Scientist: The target is the nucleoside triphosphate pyrophosphohydrolase MazG from Legionellaceae.

Target sequence: MKQTIFDDIEHLEKEAILLGLRWETNAQIMAQIRSECLEIEEHLEAKDNREALQDEIGDLLHAVFSLCTYCNFDTELTLRKSLDKFEHRLNAVRAIAKEQGLENLQGKSFDELMRYWEMAKQRTMIPESAGVRGTKKALQLWEKVTQKELILNNVWCGQCSGVCRMISPVAIENSRTITLEGECATCGVKVARYLDEA

Starting minibinder: SHRILSIEEIQNMIRELPRKYPHELGSDANKVAARIMSRAINNLAREGSVTEREFLDIARSVLAEVGDYSEIIAQL

Here is the predicted structure of the unmutated complex.
Amino acid sequence: MKQTIFDDIEHLEKEAILLGLRWETNAQIMAQIRSECLEIEEHLEAKDNREALQDEIGDLLHAVFSLCTYCNFDTELTLRKSLDKFEHRLNAVRAIAKEQGLENLQGKSFDELMRYWEMAKQRTMIPESAGVRGTKKALQLWEKVTQKELILNNVWCGQCSGVCRMISPVAIENSRTITLEGECATCGVKVARYLDEA
Amino acid sequence: SHRILSIEEIQNMIRELPRKYPHELGSDANKVAARIMSRAINNLAREGSVTEREFLDIARSVLAEVGDYSEIIAQL
Repeated sequence: MKQTIFDDIEHLEKEAILLGLRWETNAQIMAQIRSECLEIEEHLEAKDNREALQDEIGDLLHAVFSLCTYCNFDTELTLRKSLDKFEHRLNAVRAIAKEQGLENLQGKSFDELMRYWEMAKQRTMIPESAGVRGTKKALQLWEKVTQKELILNNVWCGQCSGVCRMISPVAIENSRTITLEGECATCGVKVARYLDEA
Repeated sequence: SHRILSIEEIQNMIRELPRKYPHELGSDANKVAARIMSRAINNLAREGSVTEREFLDIARSVLAEVGDYSEIIAQL
């Protein structure tokens, strides 16, 4: 299996802990993140050292993932949830623009763009289970499902021979029901969750 | 039995099926397990509990839908 950047992050964090380099308190790691933000602001204002700016942005990215590991969150899952939400909202912006006869939003003022973003937020808001993707019809069926977290956290993984949390869920319409497809949060293999009622 | 099952107990009972019937289930083992788990959790979400009797009824139904597993069904 090809090693990912997230595998590298988690491996290096583990090596650092084994060496004795660990965060003791929430305040320590948050101070590091604030320090990186201040350094980035200084380079942005100076506008003269792009290599240093890139290095500081890299340090901020690493510090955020270090915080993720400190909180015992899976780094890839954490970022994937945020990106799935962003993608869903971006698609809603496209749909809103198309409904208004617009191919894109070029030339709009920042205030107008923020109004489109707010409309997209309202259209894509899903209680408790944000990040489930699918067709409009499949998502309408998913909205009617009760106890979404129970369902998403108790998916059968054939490789683990047990239940797992499904990541990157996609709702697929099957007649009057849906199936969720995604990956096992533990081992990454494809998993499916059947909803037998419409 | 009317005994209420925990999720851990449901998971363990599902694991036992391919262990007991590895040749009979063959390549269907994962599909059967995934469907039984899905329906058991659906029942839990809808009814608040899953009894052992309800679990066995689900298992029999899934096996009957997936293939010709009448020998396994009879042993449940």

All structures and binding outcomes here are computed, not measured.

The first step puts leucine in place of Gln11 and methionine in place of Leu44 in the binder. Is this predicted to be a poorer binder than the start?

Colleague: Yes, a poorer one, so the start remains the running best. On helix 1, Leu11 keeps the contacts with target Gly162 and Val163 and adds Trp156, but cannot make glutamine's hydrogen bond to the Val163 backbone. Met44 still meets target Leu150, while binder Arg39 loses its salt bridge to target Asp196. Either mutation could be responsible.

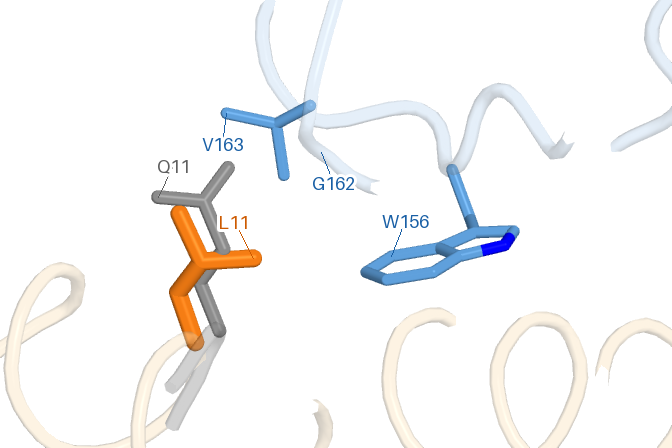
Leucine (orange) in place of binder Gln11 (gray), with target Trp156, Gly162 and Val163 in blue. Each close-up shows one of several predicted models, with close polar atoms joined by dashes; the discussion ignores those that don't recur across predictions.

Scientist: Predict how proline in place of Ile41 affects complex formation.

Colleague: It is predicted to be strongly disfavoured, with no reliable pose. Ile41, on helix 2, rests against target Leu150, Ile151, Asn154 and Arg193. Proline probably both removes that packing and distorts the helix, since it lacks a backbone amide hydrogen.

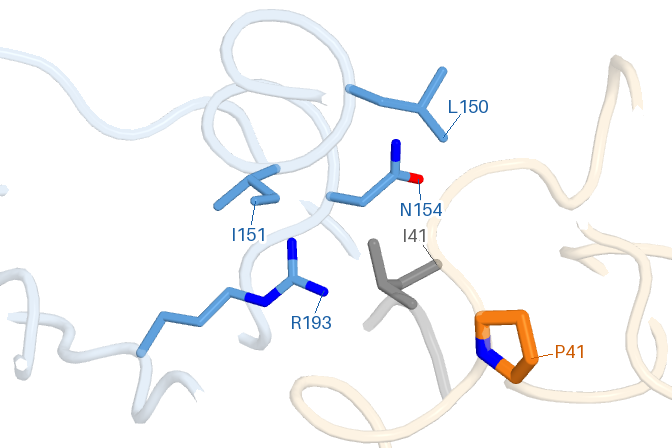
Proline in place of Ile41, with target Leu150, Ile151, Asn154 and Arg193.

Scientist: Take leucine in place of Gln11, histidine in place of Arg15, asparagine in place of Arg35 and glutamate in place of Asn42. Is predicted binding strength sacrificed?

Colleague: Yes, a great deal. The original residues hydrogen-bond to target Val163, Ser161 and Arg193 and lean on Tyr194. The variant has no dependable pose, so the cause is uncertain, though disturbing both contact helices may be too much.

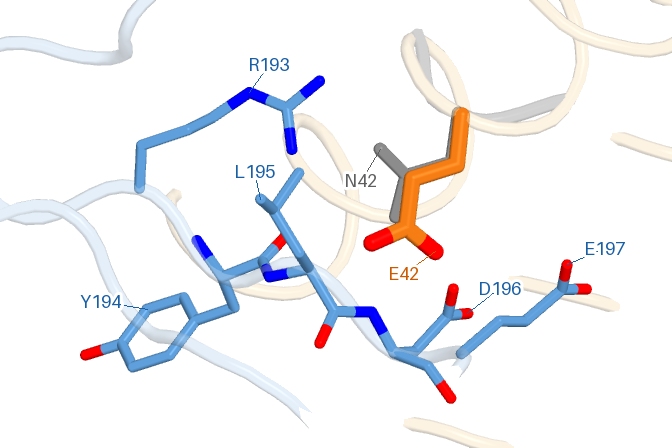
Glutamate in place of Asn42, overlaid on the earlier pose near target Arg193 through Glu197.

Scientist: Do aspartate in place of Gln11 and threonine in place of Arg15 enhance predicted binding?

Colleague: No, they reduce it sharply. The hydrogen bonds to the target backbone at Val163 and Ser161 both disappear, plausibly because the shorter side chains cannot reach. Binder Arg39 also loses its salt bridge to target Asp196.

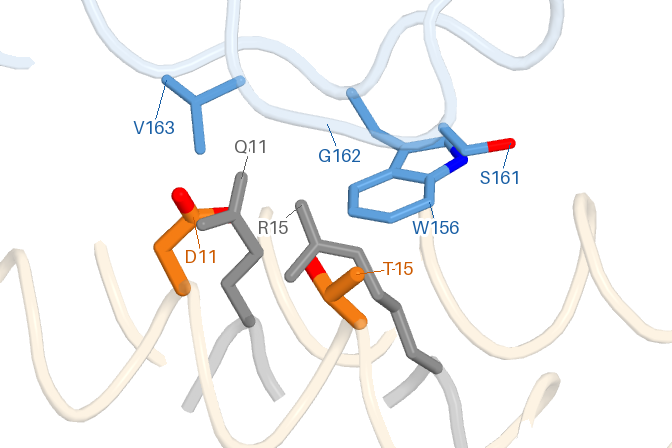
Aspartate and threonine in place of Gln11 and Arg15, with target Trp156, Ser161, Gly162 and Val163.

Scientist: Are tryptophan in place of Ile14 and tyrosine in place of Met37 tolerated?

Colleague: No, much of the predicted affinity is lost, and no clear pose emerges. Ile14 and Met37 meet target Trp156 from separate helices, and Met37 also contacts target Val163. Two large rings may overfill that space.

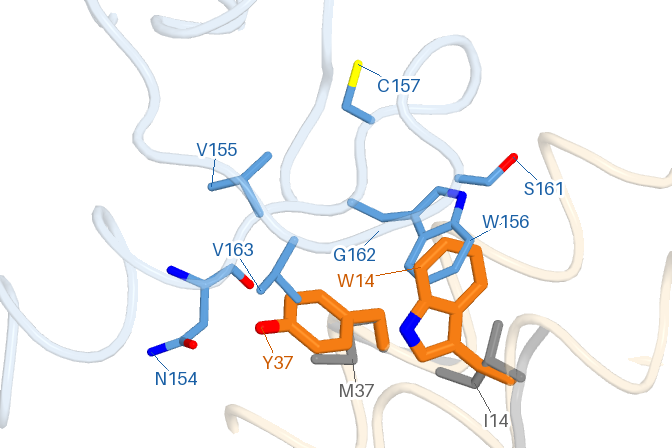
Tryptophan and tyrosine in place of Ile14 and Met37, overlaid on the earlier pose near target Trp156 and Val163.

Scientist: With isoleucine in place of Asn30 and tyrosine in place of Ala34, is the binder a weaker or stronger partner?

Colleague: Far weaker, the prediction suggests, and its placement is uncertain. On helix 2, Asn30 only grazes the target, while Ala34 sits against target Trp156. Tyrosine may not fit where a methyl group does, but this step doesn't separate the mutations.

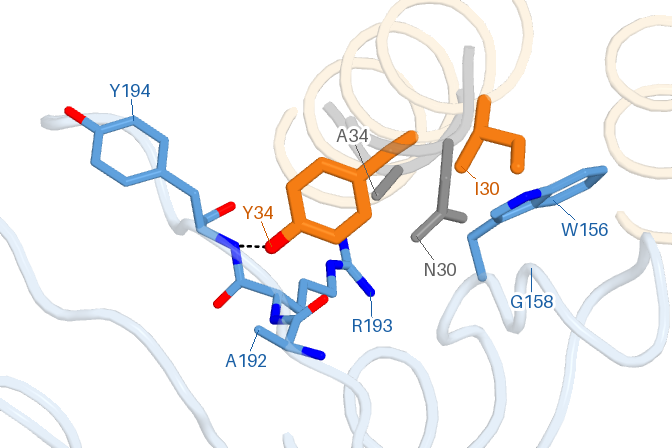
Isoleucine and tyrosine in place of Asn30 and Ala34, with target Trp156, Gly158 and Tyr194.

Scientist: Does glutamate in place of Lys31 give a poorer binder than the running best?

Colleague: No, it is predicted to be better, and becomes the running best. Lys31, on helix 2, has no stable target contact. Glu31 merely brushes target Tyr194, and binder Ile7 loses contact with target Asn154, so the contacts don't explain the gain.

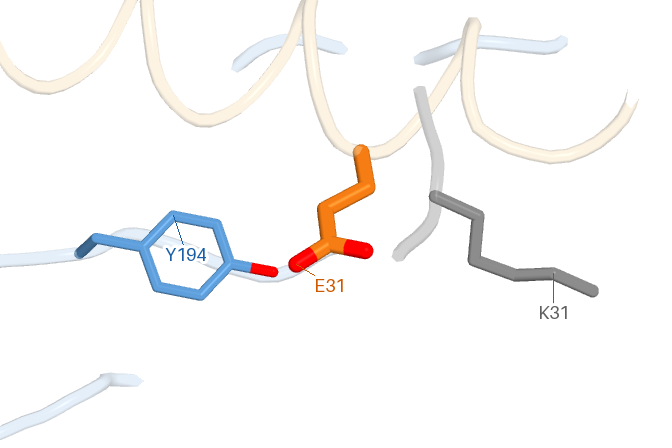
Glutamate in place of Lys31, with target Tyr194.

Scientist: What do alanine in place of Gln11 and arginine in place of Glu65 do to complex formation?

Colleague: It is predicted to be favoured, and both carry forward. Ala11 gives up glutamine's packing and its hydrogen bond to target Val163. On helix 3, however, Arg65 forms a salt bridge with target Asp196 where Glu65 had no steady partner, and binder Arg46 pairs with target Glu197. Positive charge plausibly suits this acidic tail, though neither mutation is tested alone.

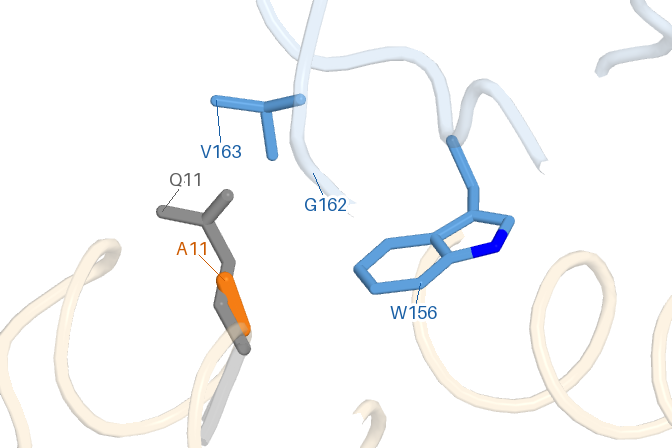
Alanine in place of Gln11, with target Trp156, Gly162 and Val163.

Scientist: Does tyrosine in place of Asn42 sacrifice predicted binding strength?

Colleague: Yes, heavily. Asn42, on helix 2, hydrogen-bonds to target Arg193, which tyrosine hardly contacts. The binder shifts, parting its Leu44 from target Leu150 and its Arg46 from target Glu197. The ring is probably too bulky for this polar site.

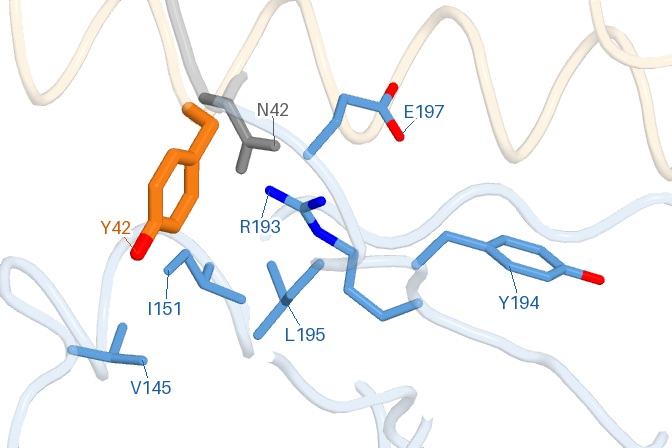
Tyrosine in place of Asn42, with target Ile151, Arg193, Tyr194 and Glu197.

Scientist: Consider tryptophan in place of Ala33, leucine in place of Ala34, and isoleucine in place of both Ser38 and Arg46. Is binding enhanced?

Colleague: No, predicted binding falls steeply, leaving no trustworthy pose. Isoleucine can reproduce neither Ser38's hydrogen bond to the target Tyr194 backbone nor Arg46's salt bridge to target Glu197. Enlarging the alanines may also crowd target Trp156.

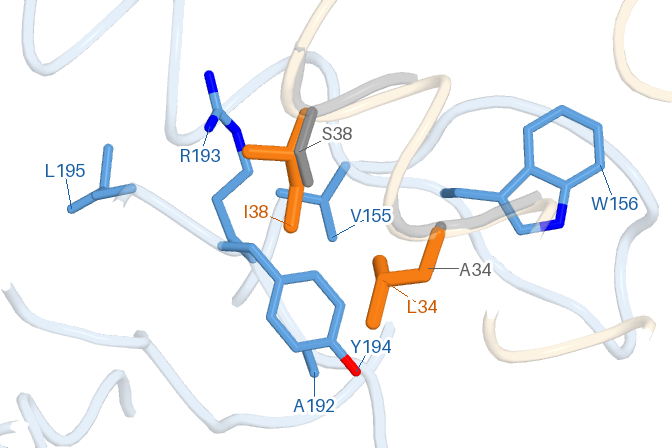
Leucine and isoleucine in place of Ala34 and Ser38, overlaid on the earlier pose near target Trp156, Arg193 and Tyr194.

Scientist: Does the binder tolerate serine in place of Arg15, leucine in place of Glu31, and tryptophan in place of both Arg35 and Ser38?

Colleague: No, computed affinity drops greatly, and the pose is unresolved. Ser38 lies against the target strand at Arg193 and Tyr194, where tryptophan seems unlikely to fit. Replacing Arg15 beside target Ser161, or Glu31 and Arg35 beside target Tyr194, could also contribute.

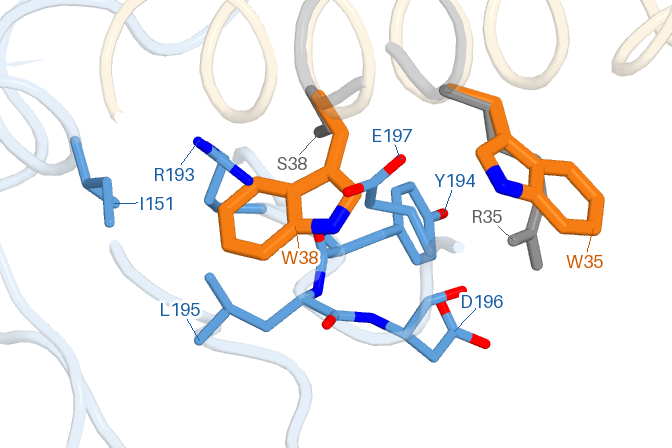
Tryptophans in place of Arg35 and Ser38, overlaid on the earlier pose near target Arg193, Tyr194 and Asp196.

Scientist: Does arginine in place of Glu8 make a weaker or stronger partner?

Colleague: Apparently neither, by prediction, so the running best stands. Glu8, on helix 1, makes no lasting target contact. Arg8 comes near target Arg80, but the like charges carry no evident cost.

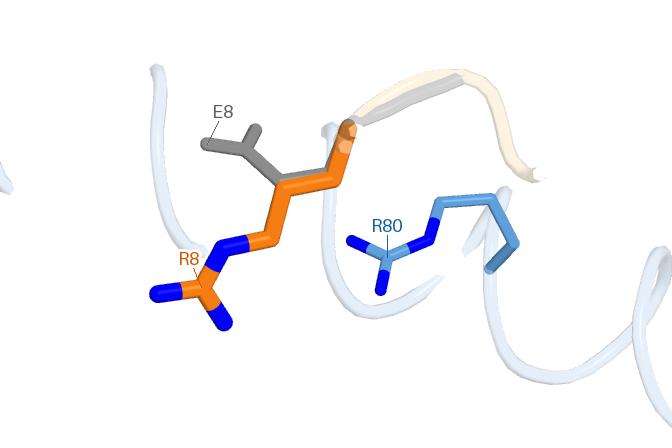
Arginine in place of Glu8 near target Arg80, with the old binder overlaid on the new pose.

Scientist: Now serine in place of Arg15, aspartate in place of Ala34, lysine in place of Arg35 and tyrosine in place of Ala45. Is that a poorer binder?

Colleague: Yes, predicted to be far poorer, with no convincing pose. Ala45 sits against target Gln147, where tyrosine may clash, and Asp34 would bring a charge near the rings of target Trp156 and Tyr194. With two contacting arginines also replaced, no single cause can be assigned.

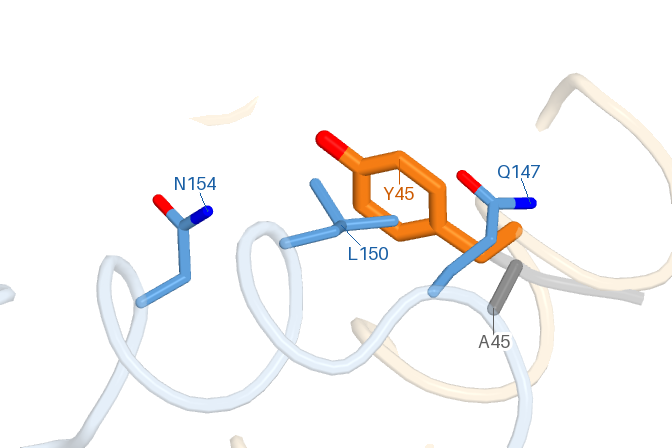
Tyrosine in place of Ala45, overlaid on the earlier pose near target Gln147, Leu150 and Asn154.

Scientist: Predict complex formation with threonine in place of Arg15 and phenylalanine in place of Met37.

Colleague: It is predicted to be disfavoured. Phe37 keeps methionine's contacts with target Trp156 and Val163 and adds Asn154 and Val155, but Thr15 lacks the hydrogen bond to the target Ser161 backbone. That loss may outweigh the extra packing, or the rigid ring may itself fit less well.

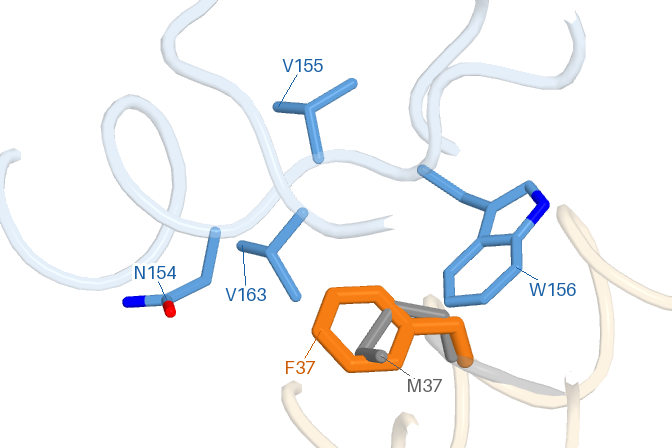
Phenylalanine in place of Met37, with target Asn154, Val155, Trp156 and Val163.

Scientist: Do arginine in place of Glu8, leucine in place of Pro18, isoleucine in place of Leu44 and glutamate in place of Ser49 sacrifice strength?

Colleague: No, predicted strength improves, and all four join the running best. Ile44 keeps the contact with target Leu150, Leu18 newly skims target Trp156, and Arg8 and the loop residue Glu49 have no steady target partners. Binder Arg35 gains a salt bridge to target Asp196, while Ala45 loses its hydrogen bond to target Gln147. Removing proline might steady helix 1, but this step doesn't isolate that.

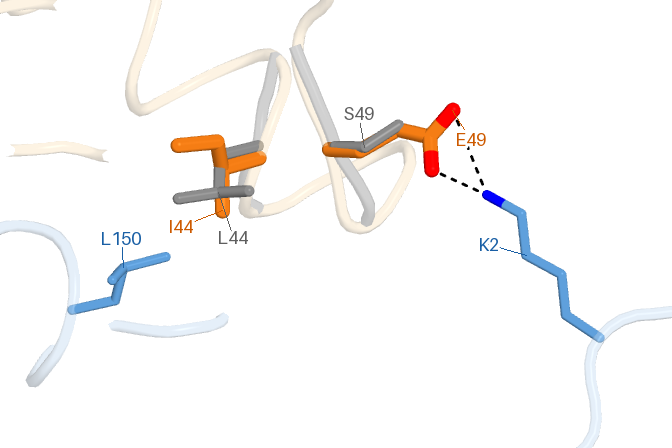
Isoleucine and glutamate in place of Leu44 and Ser49 near target Lys2 and Leu150, with the old binder overlaid on the new pose.

Scientist: Does histidine in place of Ala11 enhance predicted binding?

Colleague: No, it greatly reduces it. Histidine presses against target Trp156, which alanine scarcely reaches, but binder Arg15 loses its packing against target Ser161 and binder Arg35 its bridge to target Asp196. The ring may gain its contact by unsettling others.

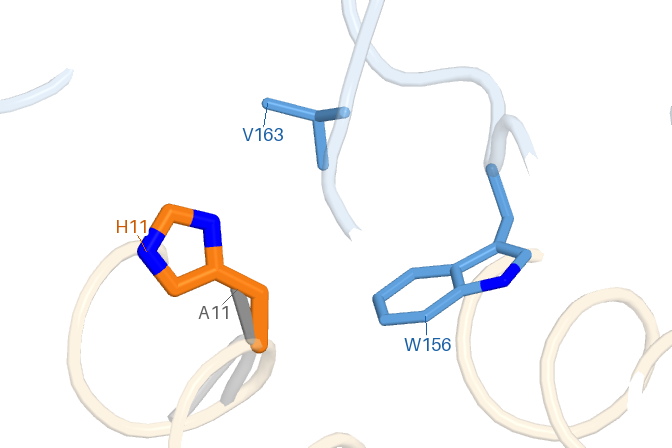
Histidine in place of Ala11 near target Trp156 and Val163, with the old binder overlaid on the new pose.

Scientist: Is tyrosine in place of Ile7 tolerated without loss of predicted affinity?

Colleague: No, predicted affinity is lost. Ile7, on helix 1, nestles against target Asn154 and Val163, whereas tyrosine contacts target Leu77 and Leu150. Binder Ile44 loses its own contact with Leu150, suggesting that the ring competes for that surface.

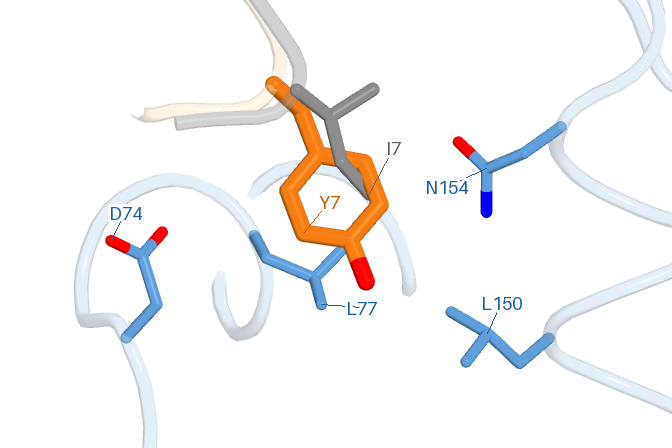
Tyrosine in place of Ile7 near target Leu77, Leu150 and Asn154, with the old binder overlaid on the new pose.

Scientist: Take aspartate in place of both Asn30 and Asn42, serine in place of Ala34 and glutamate in place of Arg65. A weaker or stronger partner?

Colleague: Neither, the prediction suggests, so the running best stays. Positions 30 and 34 keep their contacts. Binder residues 65 and 46 lose their salt bridges to the target's tail, but Asp42 forms one with target Arg193, replacing asparagine's hydrogen bond, and binder Arg39 pairs with target Asp196. These exchanges may roughly cancel.

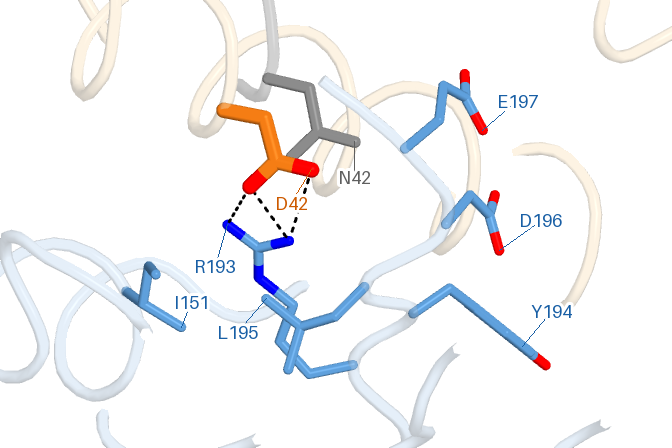
Aspartate in place of Asn42, with target Arg193, Asp196 and Glu197.

Scientist: Which design ranks highest overall?

Colleague: The one carrying Arg8, Ala11, Leu18, Glu31, Ile44, Glu49 and Arg65. It is predicted to bind far better than the start, with a confidently modelled interface.

Its sequence: SHRILSIREIANMIRELLRKYPHELGSDANEVAARIMSRAINNIAREGEVTEREFLDIARSVLARVGDYSEIIAQL

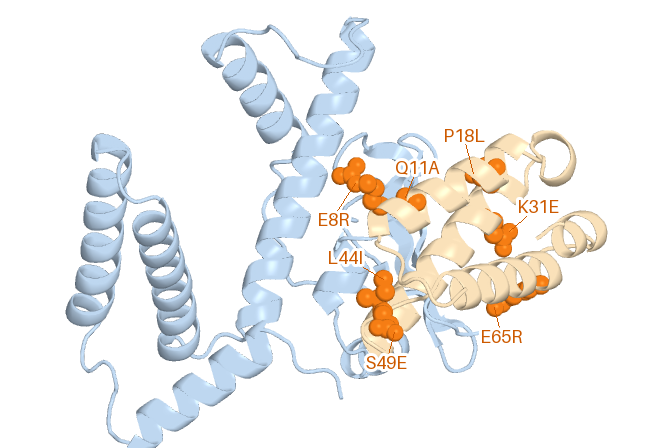
The final complex, with the target pale blue, the binder pale orange and side chains that differ from the start as orange spheres.

Scientist: So what does this target want from a binder?

Colleague: The predictions favour medium-sized hydrophobic side chains at the centre: binder Ile14 and Met37 on target Trp156, Ile7 on target Asn154 and Val163, and Ile41 and Ile44 on target Leu150. The best design keeps alanine at binder positions 11, 33, 34 and 45, although serine at 34 appears acceptable in combination.

Around that centre, they favour polar groups of suitable reach: a long Arg15 for the target Ser161 backbone, a small Ser38 for the target Tyr194 backbone, and a compact asparagine, or perhaps aspartate, at 42 for target Arg193. Binder arginines 35, 39, 46 and 65 complement the target's acidic Asp196 and Glu197, though the exact pairings seem exchangeable.

Single mutations argue against proline at 41, tyrosine at 7 or 42, and histidine at 11. Combined mutations argue, less directly, against shortening Arg15 or putting bulky residues at the small positions of helix 2. An added contact is no assurance of better predicted binding when existing ones are lost with it.